# Substitutions in a minibinder against an Alternaria cyanovirin-N domain protein

The binder covers a patch of β-strands, edged by a short helix and by loops, on a cyanovirin-N domain-containing protein from Alternaria sect. Alternaria. All structures and binding effects described here are predicted by computation, and none is an experimental measurement.

Target sequence: MKLHFAISCLAIATTTQAASYWCKCTGGSDVDIAGITYSCCSNGVSIPNKGTLTGQFFNKHKDCVVDAGSPLDVTSNSFANCCRGDPRAKLNGAQCNPN

Starting design, 67 residues: MPPLTDDELDELFYRILRGAQRRGRGALEYAERVLEREMRRYPDLERRSKDKIAFLLRIAARVAAAA

A model of the two together, with the target as the first chain:
């Protein structure tokens, strides 16, 4: 009985071990995506109960790299809120990927 | 060595970051070694890139801890 639970616990203990997320706004022109992703990355996005998360923007790749201090879905939603909230364009969200 | 352009500087940090991510447990040692080498080649690198260096080392440490 306990051996079966130990094996199941080991299988459950395998988790995603991301160190960073790579985020980009979506749903617009390349110029708007680059500009608004840069703005959200540099000014930061609000993470519930943790404050503002900023990142490093890589101009050639148009990606914002942030610390993976919060879950991916929480971080992606916060970045998406920033992307949708920018008055320059009607961006529809964000995509964040681990590593 | 002549100074890197801003674009070359960004690409250098991007490549070091990606290299550190591939290294797993060795990520921090890798990033530190490459940064030391590049700061020797480009004397202004540390002054121009303090924020990028701090970010890179923080991420490399997280990669190493997560490995």
């Amino acid at each position: 009985m306990k051996l079966h639970f130990a094996i199941s616990c080991l299988a459950i203990a395998t988790t995603t071990q991301a160190a960073s997320y790579w985020c980009k706004c979506t749903g617009g022109s390349d110029v708007d995506i680059a500009g608004i992703t840069y703005s959200c990355c540099s000014n930061g996005v609000s993470i519930p109960n943790k404050g503002t998360l900023t990142g490093q923007f890589f101009n050639k790749h148009k990606d914002c790299v942030v610390d993976a201090g919060s879950p991916l879905d929480v971080t992606s939603n916060s970045f998406a809120n920033c992307c949708r909230g920018d008055p320059r364009a009607k961006l529809n969200g964000a995509q964040c990927n681990p590593n | 060595m002549p100074p890197l352009t801003d674009d070359e500087l960004d690409e250098l940090f991007y490549r070091i970051l990606r290299g550190a991510q591939r290294r797993g447990r060795g990520a921090l040692e890798y990033a530190e070694r490459v940064l030391e080498r590049e700061m020797r080649r480009y004397p202004d690198l540390e002054r121009r890139s303090k924020d990028k260096i701090a970010f890179l080392l923080r991420i490399a440490a997280r990669v190493a801890a997560a490995a």

The target's strands present Ser20, Trp22, Gln56, Phe58, Val65 and Asp67, its helix Lys60 and His61, and its loops Ala19, Ala68 and Asn99. The binder meets them with its first and third helices. Each variant is made from, and compared with, the best design so far, called the reference.

## 1. Phe55Ser

Binder Phe55, in helix 3, rests against target Gln56 and Val65. Serine here is predicted to be very harmful. No reliable bound arrangement emerges, probably because a small polar side chain leaves the nonpolar surface of Val65 uncovered.

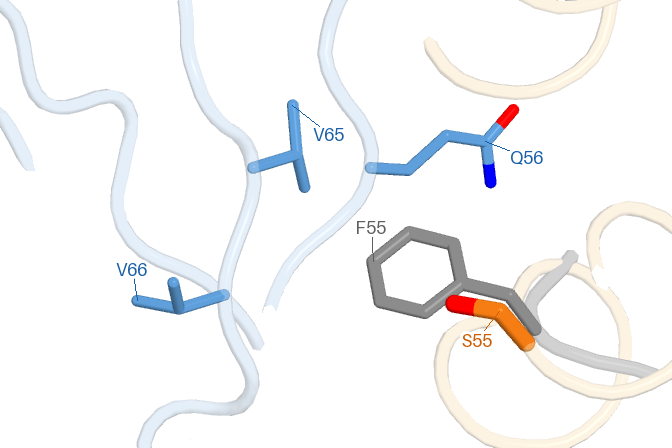
Phe55Ser near target Gln56, Val65 and Val66, with the old side chain gray, the new one orange and target residues blue. Only one of the repeated predictions is pictured each time, with dashes for its possible hydrogen bonds; the text follows the consensus of the predictions, so the two can differ.

## 2. Asp51Gly

Binder Asp51, also in helix 3, has no consistent contact with the target. Predicted affinity is essentially unchanged with glycine, and the starting design remains the reference. Gly51 only grazes target Gln56, while binder Arg62 gains a hydrogen bond to the backbone of target Ala68. The aspartate seems to contribute little.

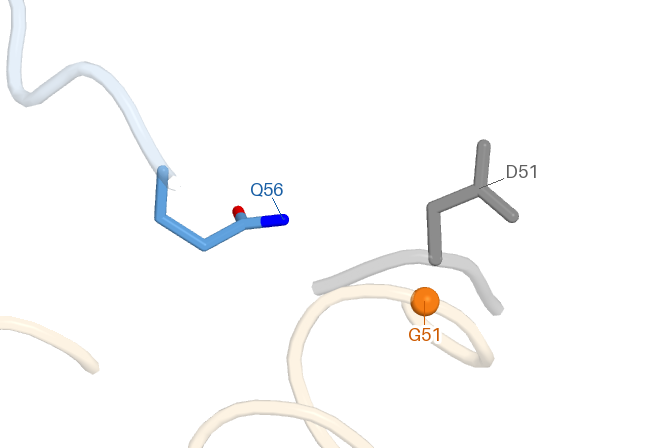
Asp51Gly beside target Gln56.

## 3. Asp51Val

The same noncontacting aspartate becomes a branched, nonpolar valine. This is predicted to be harmless but no help, and is not kept. Val51 brushes target Gln56, and binder Phe55 adds contact with target Val66. Position 51 probably lies too near the rim for its chemistry to matter much.

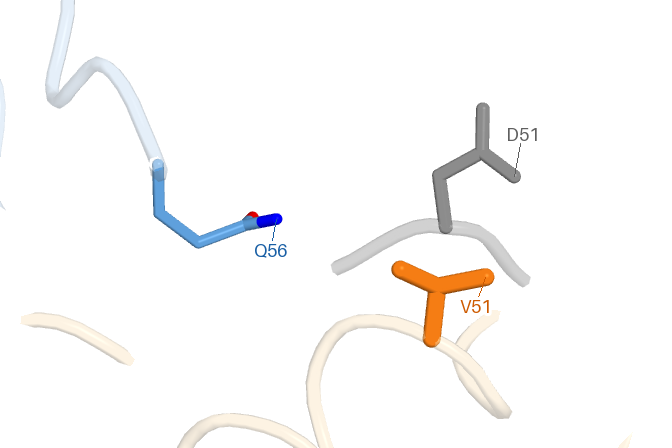
Asp51Val beside target Gln56.

## 4. Phe55Glu

Glutamate replaces the binder ring lying on target Gln56 and Val65. The variant is far inferior by the score. Its placement on the target is uncertain, plausibly because a carboxylate is poorly suited to covering valine and would sit near the like charge of target Asp67.

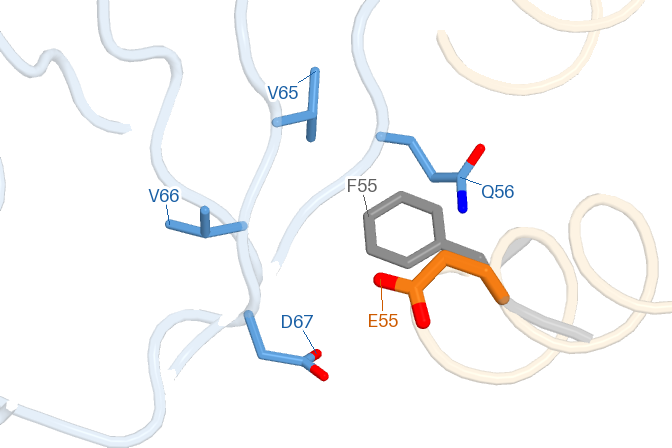
Phe55Glu laid onto the earlier design's pose, with target Gln56, Val65, Val66 and Asp67.

## 5. Phe55Leu

Leucine is next to replace the phenylalanine over target Gln56 and Val65. Predicted affinity is much higher, and this variant becomes the reference. Leu55 keeps those neighbours and also reaches target Gly55 and Asp67. A smaller, flexible hydrophobic group may fit the strand surface better than a rigid ring.

The rest of the interface shifts too. Binder Lys52 meets target Gln56, binder Asp10 hydrogen-bonds to the backbone of target Asn59, and binder Glu11 trades its hydrogen bond to target His61 for a salt bridge with Lys60. Binder Leu17 loses touch with target Phe58 and Val65.

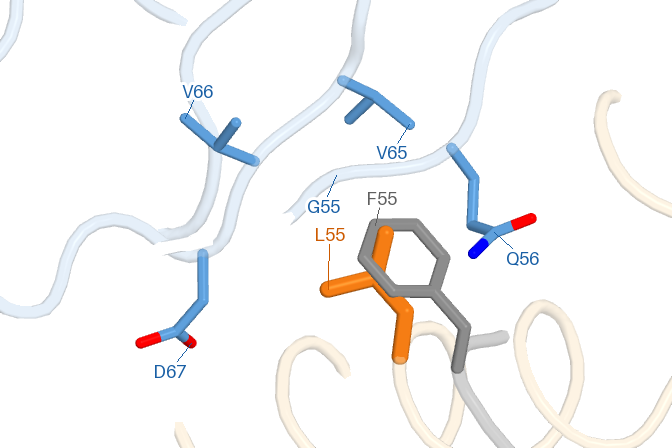
Phe55Leu with target Gly55, Gln56, Val65, Val66 and Asp67.

## 6. Arg62Lys

Binder Arg62, late in helix 3, lies against target Ala19 and Ala68 and forms a salt bridge with Asp67. Lysine is expected to hurt, so arginine stays. Lys62 retains the Ala19 contact and the salt bridge, and replaces packing on Ala68 with a hydrogen bond to its backbone. Binder Leu17 regains target Phe58 and Val65, and binder Arg18 meets target Trp22. These contacts do not readily explain the decline.

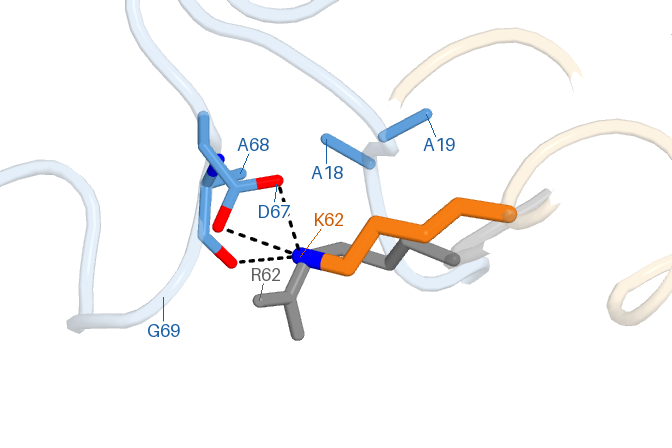
Arg62Lys with target Ala18, Ala19, Asp67, Ala68 and Gly69.

## 7. Arg62Glu

This substitution reverses the charge of the binder residue paired with target Asp67. Predicted affinity is much lower. The complex cannot be modelled with confidence, as might be expected when a salt bridge gives way to two neighbouring acids.

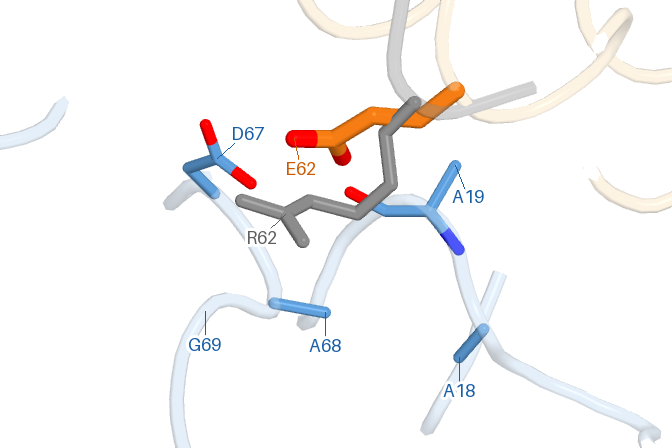
Arg62Glu with target Ala18, Ala19, Asp67, Ala68 and Gly69.

## 8. Leu55Thr

Binder Leu55, which spans target Gly55, Gln56, Val65 and Asp67, becomes threonine. The result is inferior by the score, and leucine is retained. Thr55 touches only Gln56, and is likely too short and polar to cover Val65. Binder Glu11 switches back from target Lys60 to His61, and helix 3 loses some packing on the target's loop alanines.

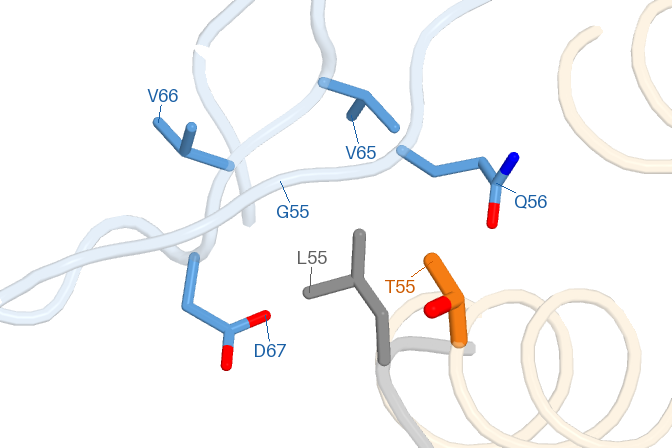
Leu55Thr with target Gly55, Gln56, Val65, Val66 and Asp67.

## 9. Leu17Pro

In helix 1, binder Leu17 leans on target Trp22. Proline is expected to hurt greatly. Pro17 has no lasting target contact, and other contacts rearrange, with binder Gln21 moving its hydrogen bond from target Ser20 to Asn99. Proline lacks a backbone NH, so it may distort the helix as well as vacate the tryptophan surface.

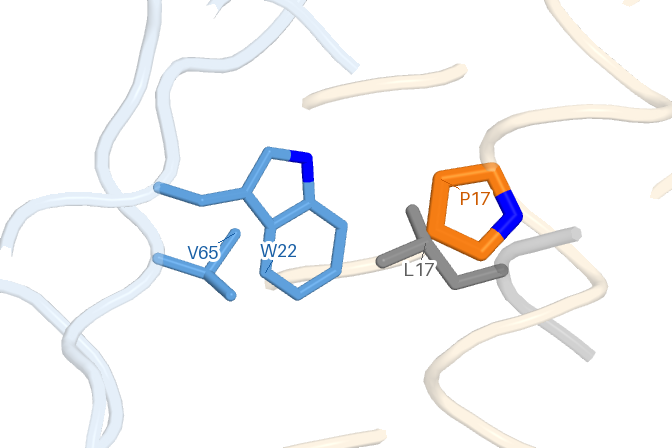
Leu17Pro with target Trp22 and Val65.

## 10. Gln21Val

Binder Gln21, a turn further along helix 1, hydrogen-bonds to target Ser20. Valine is predicted to be helpful, and the reference becomes Phe55Leu/Gln21Val. Val21 gives up that bond and packs against target Asn99. Binder Leu17 recovers target Phe58, while binder Glu11 exchanges its salt bridge with target Lys60 for packing there and a hydrogen bond to His61. The bond from binder Asp10 to target Asn59 disappears. A compact side chain may let the helix settle more favorably, outweighing the lost polar contacts.

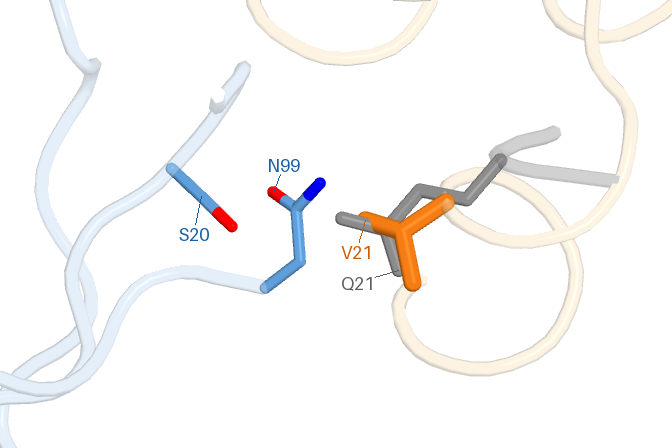
Gln21Val with target Ser20 and Asn99.

## 11. Leu55Tyr

In the current reference, binder Leu55 contacts target Gln56, Val65 and Asp67. Exchanging it for tyrosine is predicted to be very harmful. No dependable binding mode is found. The ring probably brings back the poorer fit of phenylalanine, with a polar hydroxyl to accommodate as well.

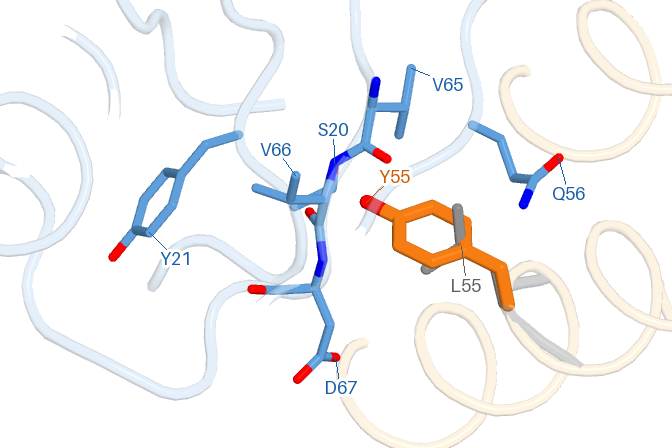
Leu55Tyr laid onto the earlier design's pose, with target Ser20, Tyr21, Gln56, Val65, Val66 and Asp67.

## 12. Glu11Ala

Binder Glu11 lies along target Lys60 and His61 and hydrogen-bonds to the histidine. With alanine, predicted affinity falls sharply. Ala11 makes no persistent target contact, and binder Arg18 leaves target Trp22. Renewed contacts from binder Asp10 to target Asn59 and binder Leu17 to target Val65 do not compensate. Glutamate's reach and charge both appear suited to this basic edge, though alanine removes the two together.

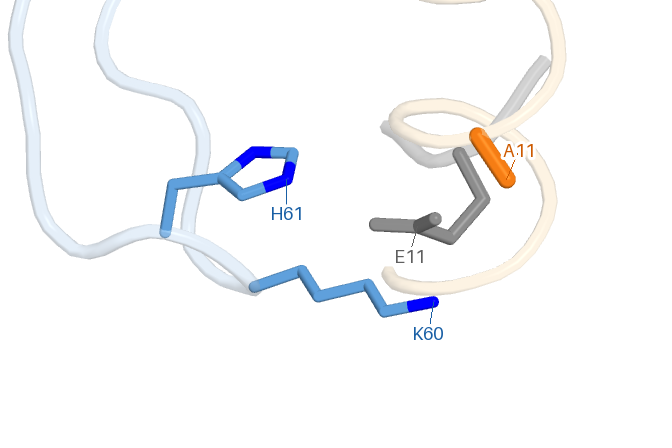
Glu11Ala with target Lys60 and His61.

## 13. Tyr14Asn

Binder Tyr14, in helix 1, nestles among target Trp22, Phe58 and His61. The asparagine variant is far inferior by the score. It has no well-defined position on the target, suggesting that a short amide cannot replace a broad ring in this aromatic cluster.

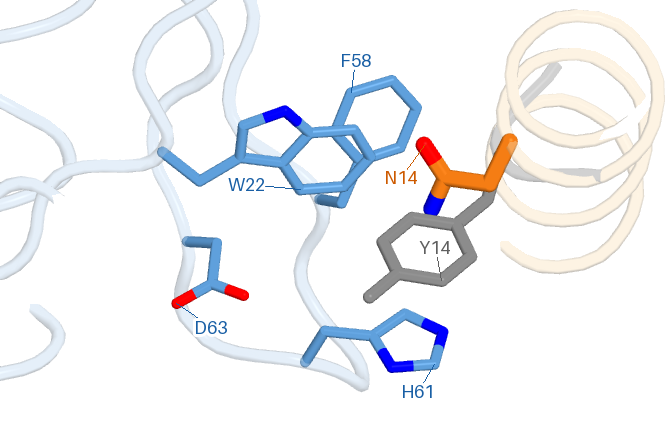
Tyr14Asn laid onto the earlier design's pose, with target Trp22, Phe58, His61 and Asp63.

## 14. Leu55Gln

Glutamine, similar in size but polar, replaces the binder leucine on target Gln56, Val65 and Asp67. It is expected to hurt severely. The bound arrangement becomes uncertain, which implies that size is not enough and that the surface over Val65 favors hydrocarbon.

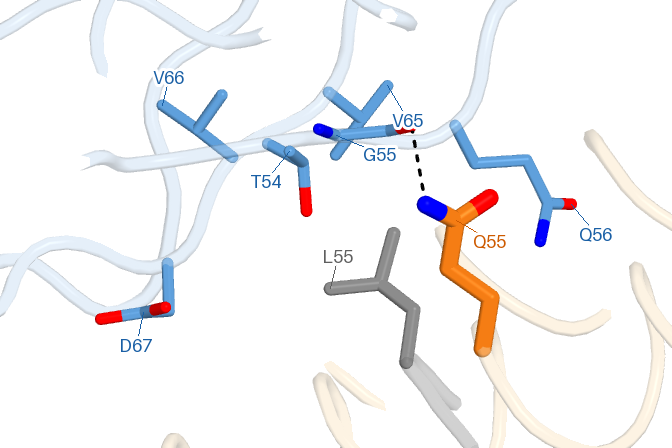
Leu55Gln with target Thr54, Gly55, Gln56, Val65, Val66 and Asp67.

## 15. Tyr14Gln

The binder tyrosine among target Trp22, Phe58 and His61 now becomes glutamine, an amide longer than asparagine. Predicted affinity is far lower. Again no trustworthy complex is obtained, so extra reach apparently does not make up for the missing aromatic face.

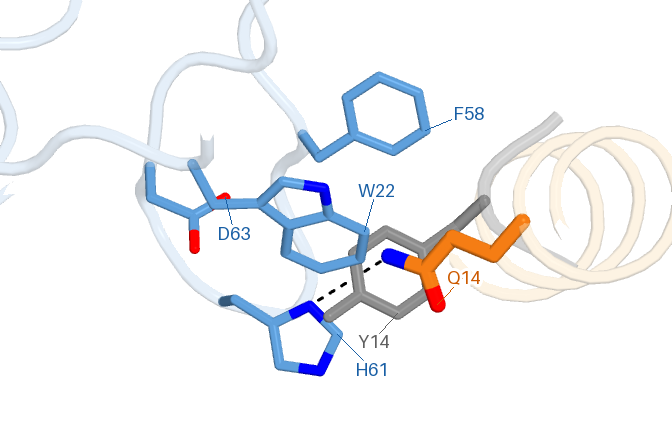
Tyr14Gln with target Trp22, Phe58, His61 and Asp63.

## 16. Arg62Lys

Lysine is introduced into the reference carrying Val21, where binder Arg62 touches target Ala19 and forms a salt bridge with Asp67. The variant is superior by the score and is kept. Lys62 preserves both interactions and adds a hydrogen bond to the backbone of target Ala68. Binder Arg58 gains a salt bridge with target Asp67, while binder Ile59 and Val63 leave target Ala19.

The same substitution was predicted to be harmful in variant 6, whose background differs only at position 21. The Ala68 bond forms in both cases, so it cannot alone explain the gain. Here arginine has no packing on Ala68 to lose, and the added Arg58 bridge may also contribute.

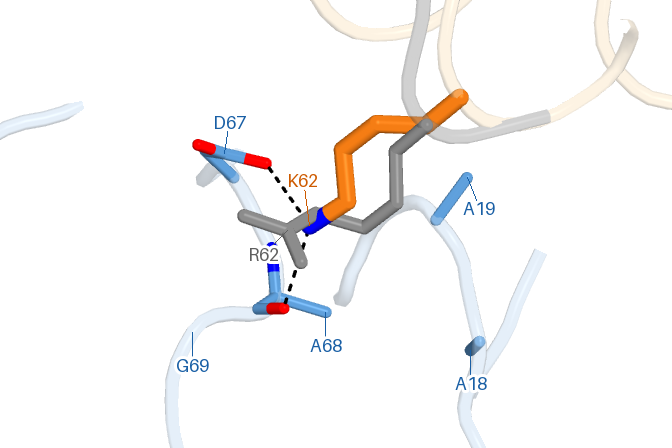
Arg62Lys in the Val21 background, with target Ala18, Ala19, Asp67, Ala68 and Gly69.

## Final design and the preferences of the target

The best design overall is Gln21Val/Phe55Leu/Arg62Lys. Its predicted affinity is much higher than that of the starting design, and its interface is modelled with confidence.

Final sequence: MPPLTDDELDELFYRILRGAVRRGRGALEYAERVLEREMRRYPDLERRSKDKIALLLRIAAKVAAAA

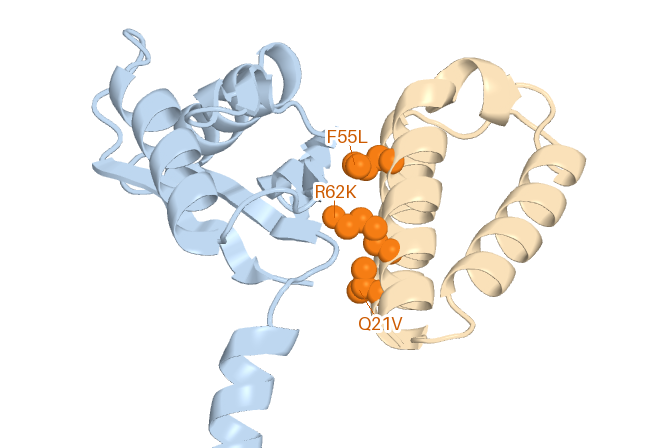
The final complex, with the target pale blue, the binder pale orange and side chains that differ from the start as orange spheres.

On binder helix 1, the predictions favor an aromatic residue at position 14, set among target Trp22, Phe58 and His61. In the final model this tyrosine also hydrogen-bonds to target Asp63. They favor leucine at 17 against Trp22 and Phe58, a long acidic side chain at 11 beside Lys60 and His61, and valine over glutamine at 21 near Asn99.

On binder helix 3, they favor a medium-sized aliphatic residue at 55, with leucine the best tested over target Gln56 and Val65. Target Asp67 calls for positive charge, supplied by binder positions 58 and 62, although the choice of lysine or arginine at 62 depends on the surrounding design. Position 51 tolerates both replacements tried.

The predictions disfavor polar, charged or aromatic side chains at binder position 55, amides at 14, proline at 17, truncation at 11 and an acid at 62 facing target Asp67.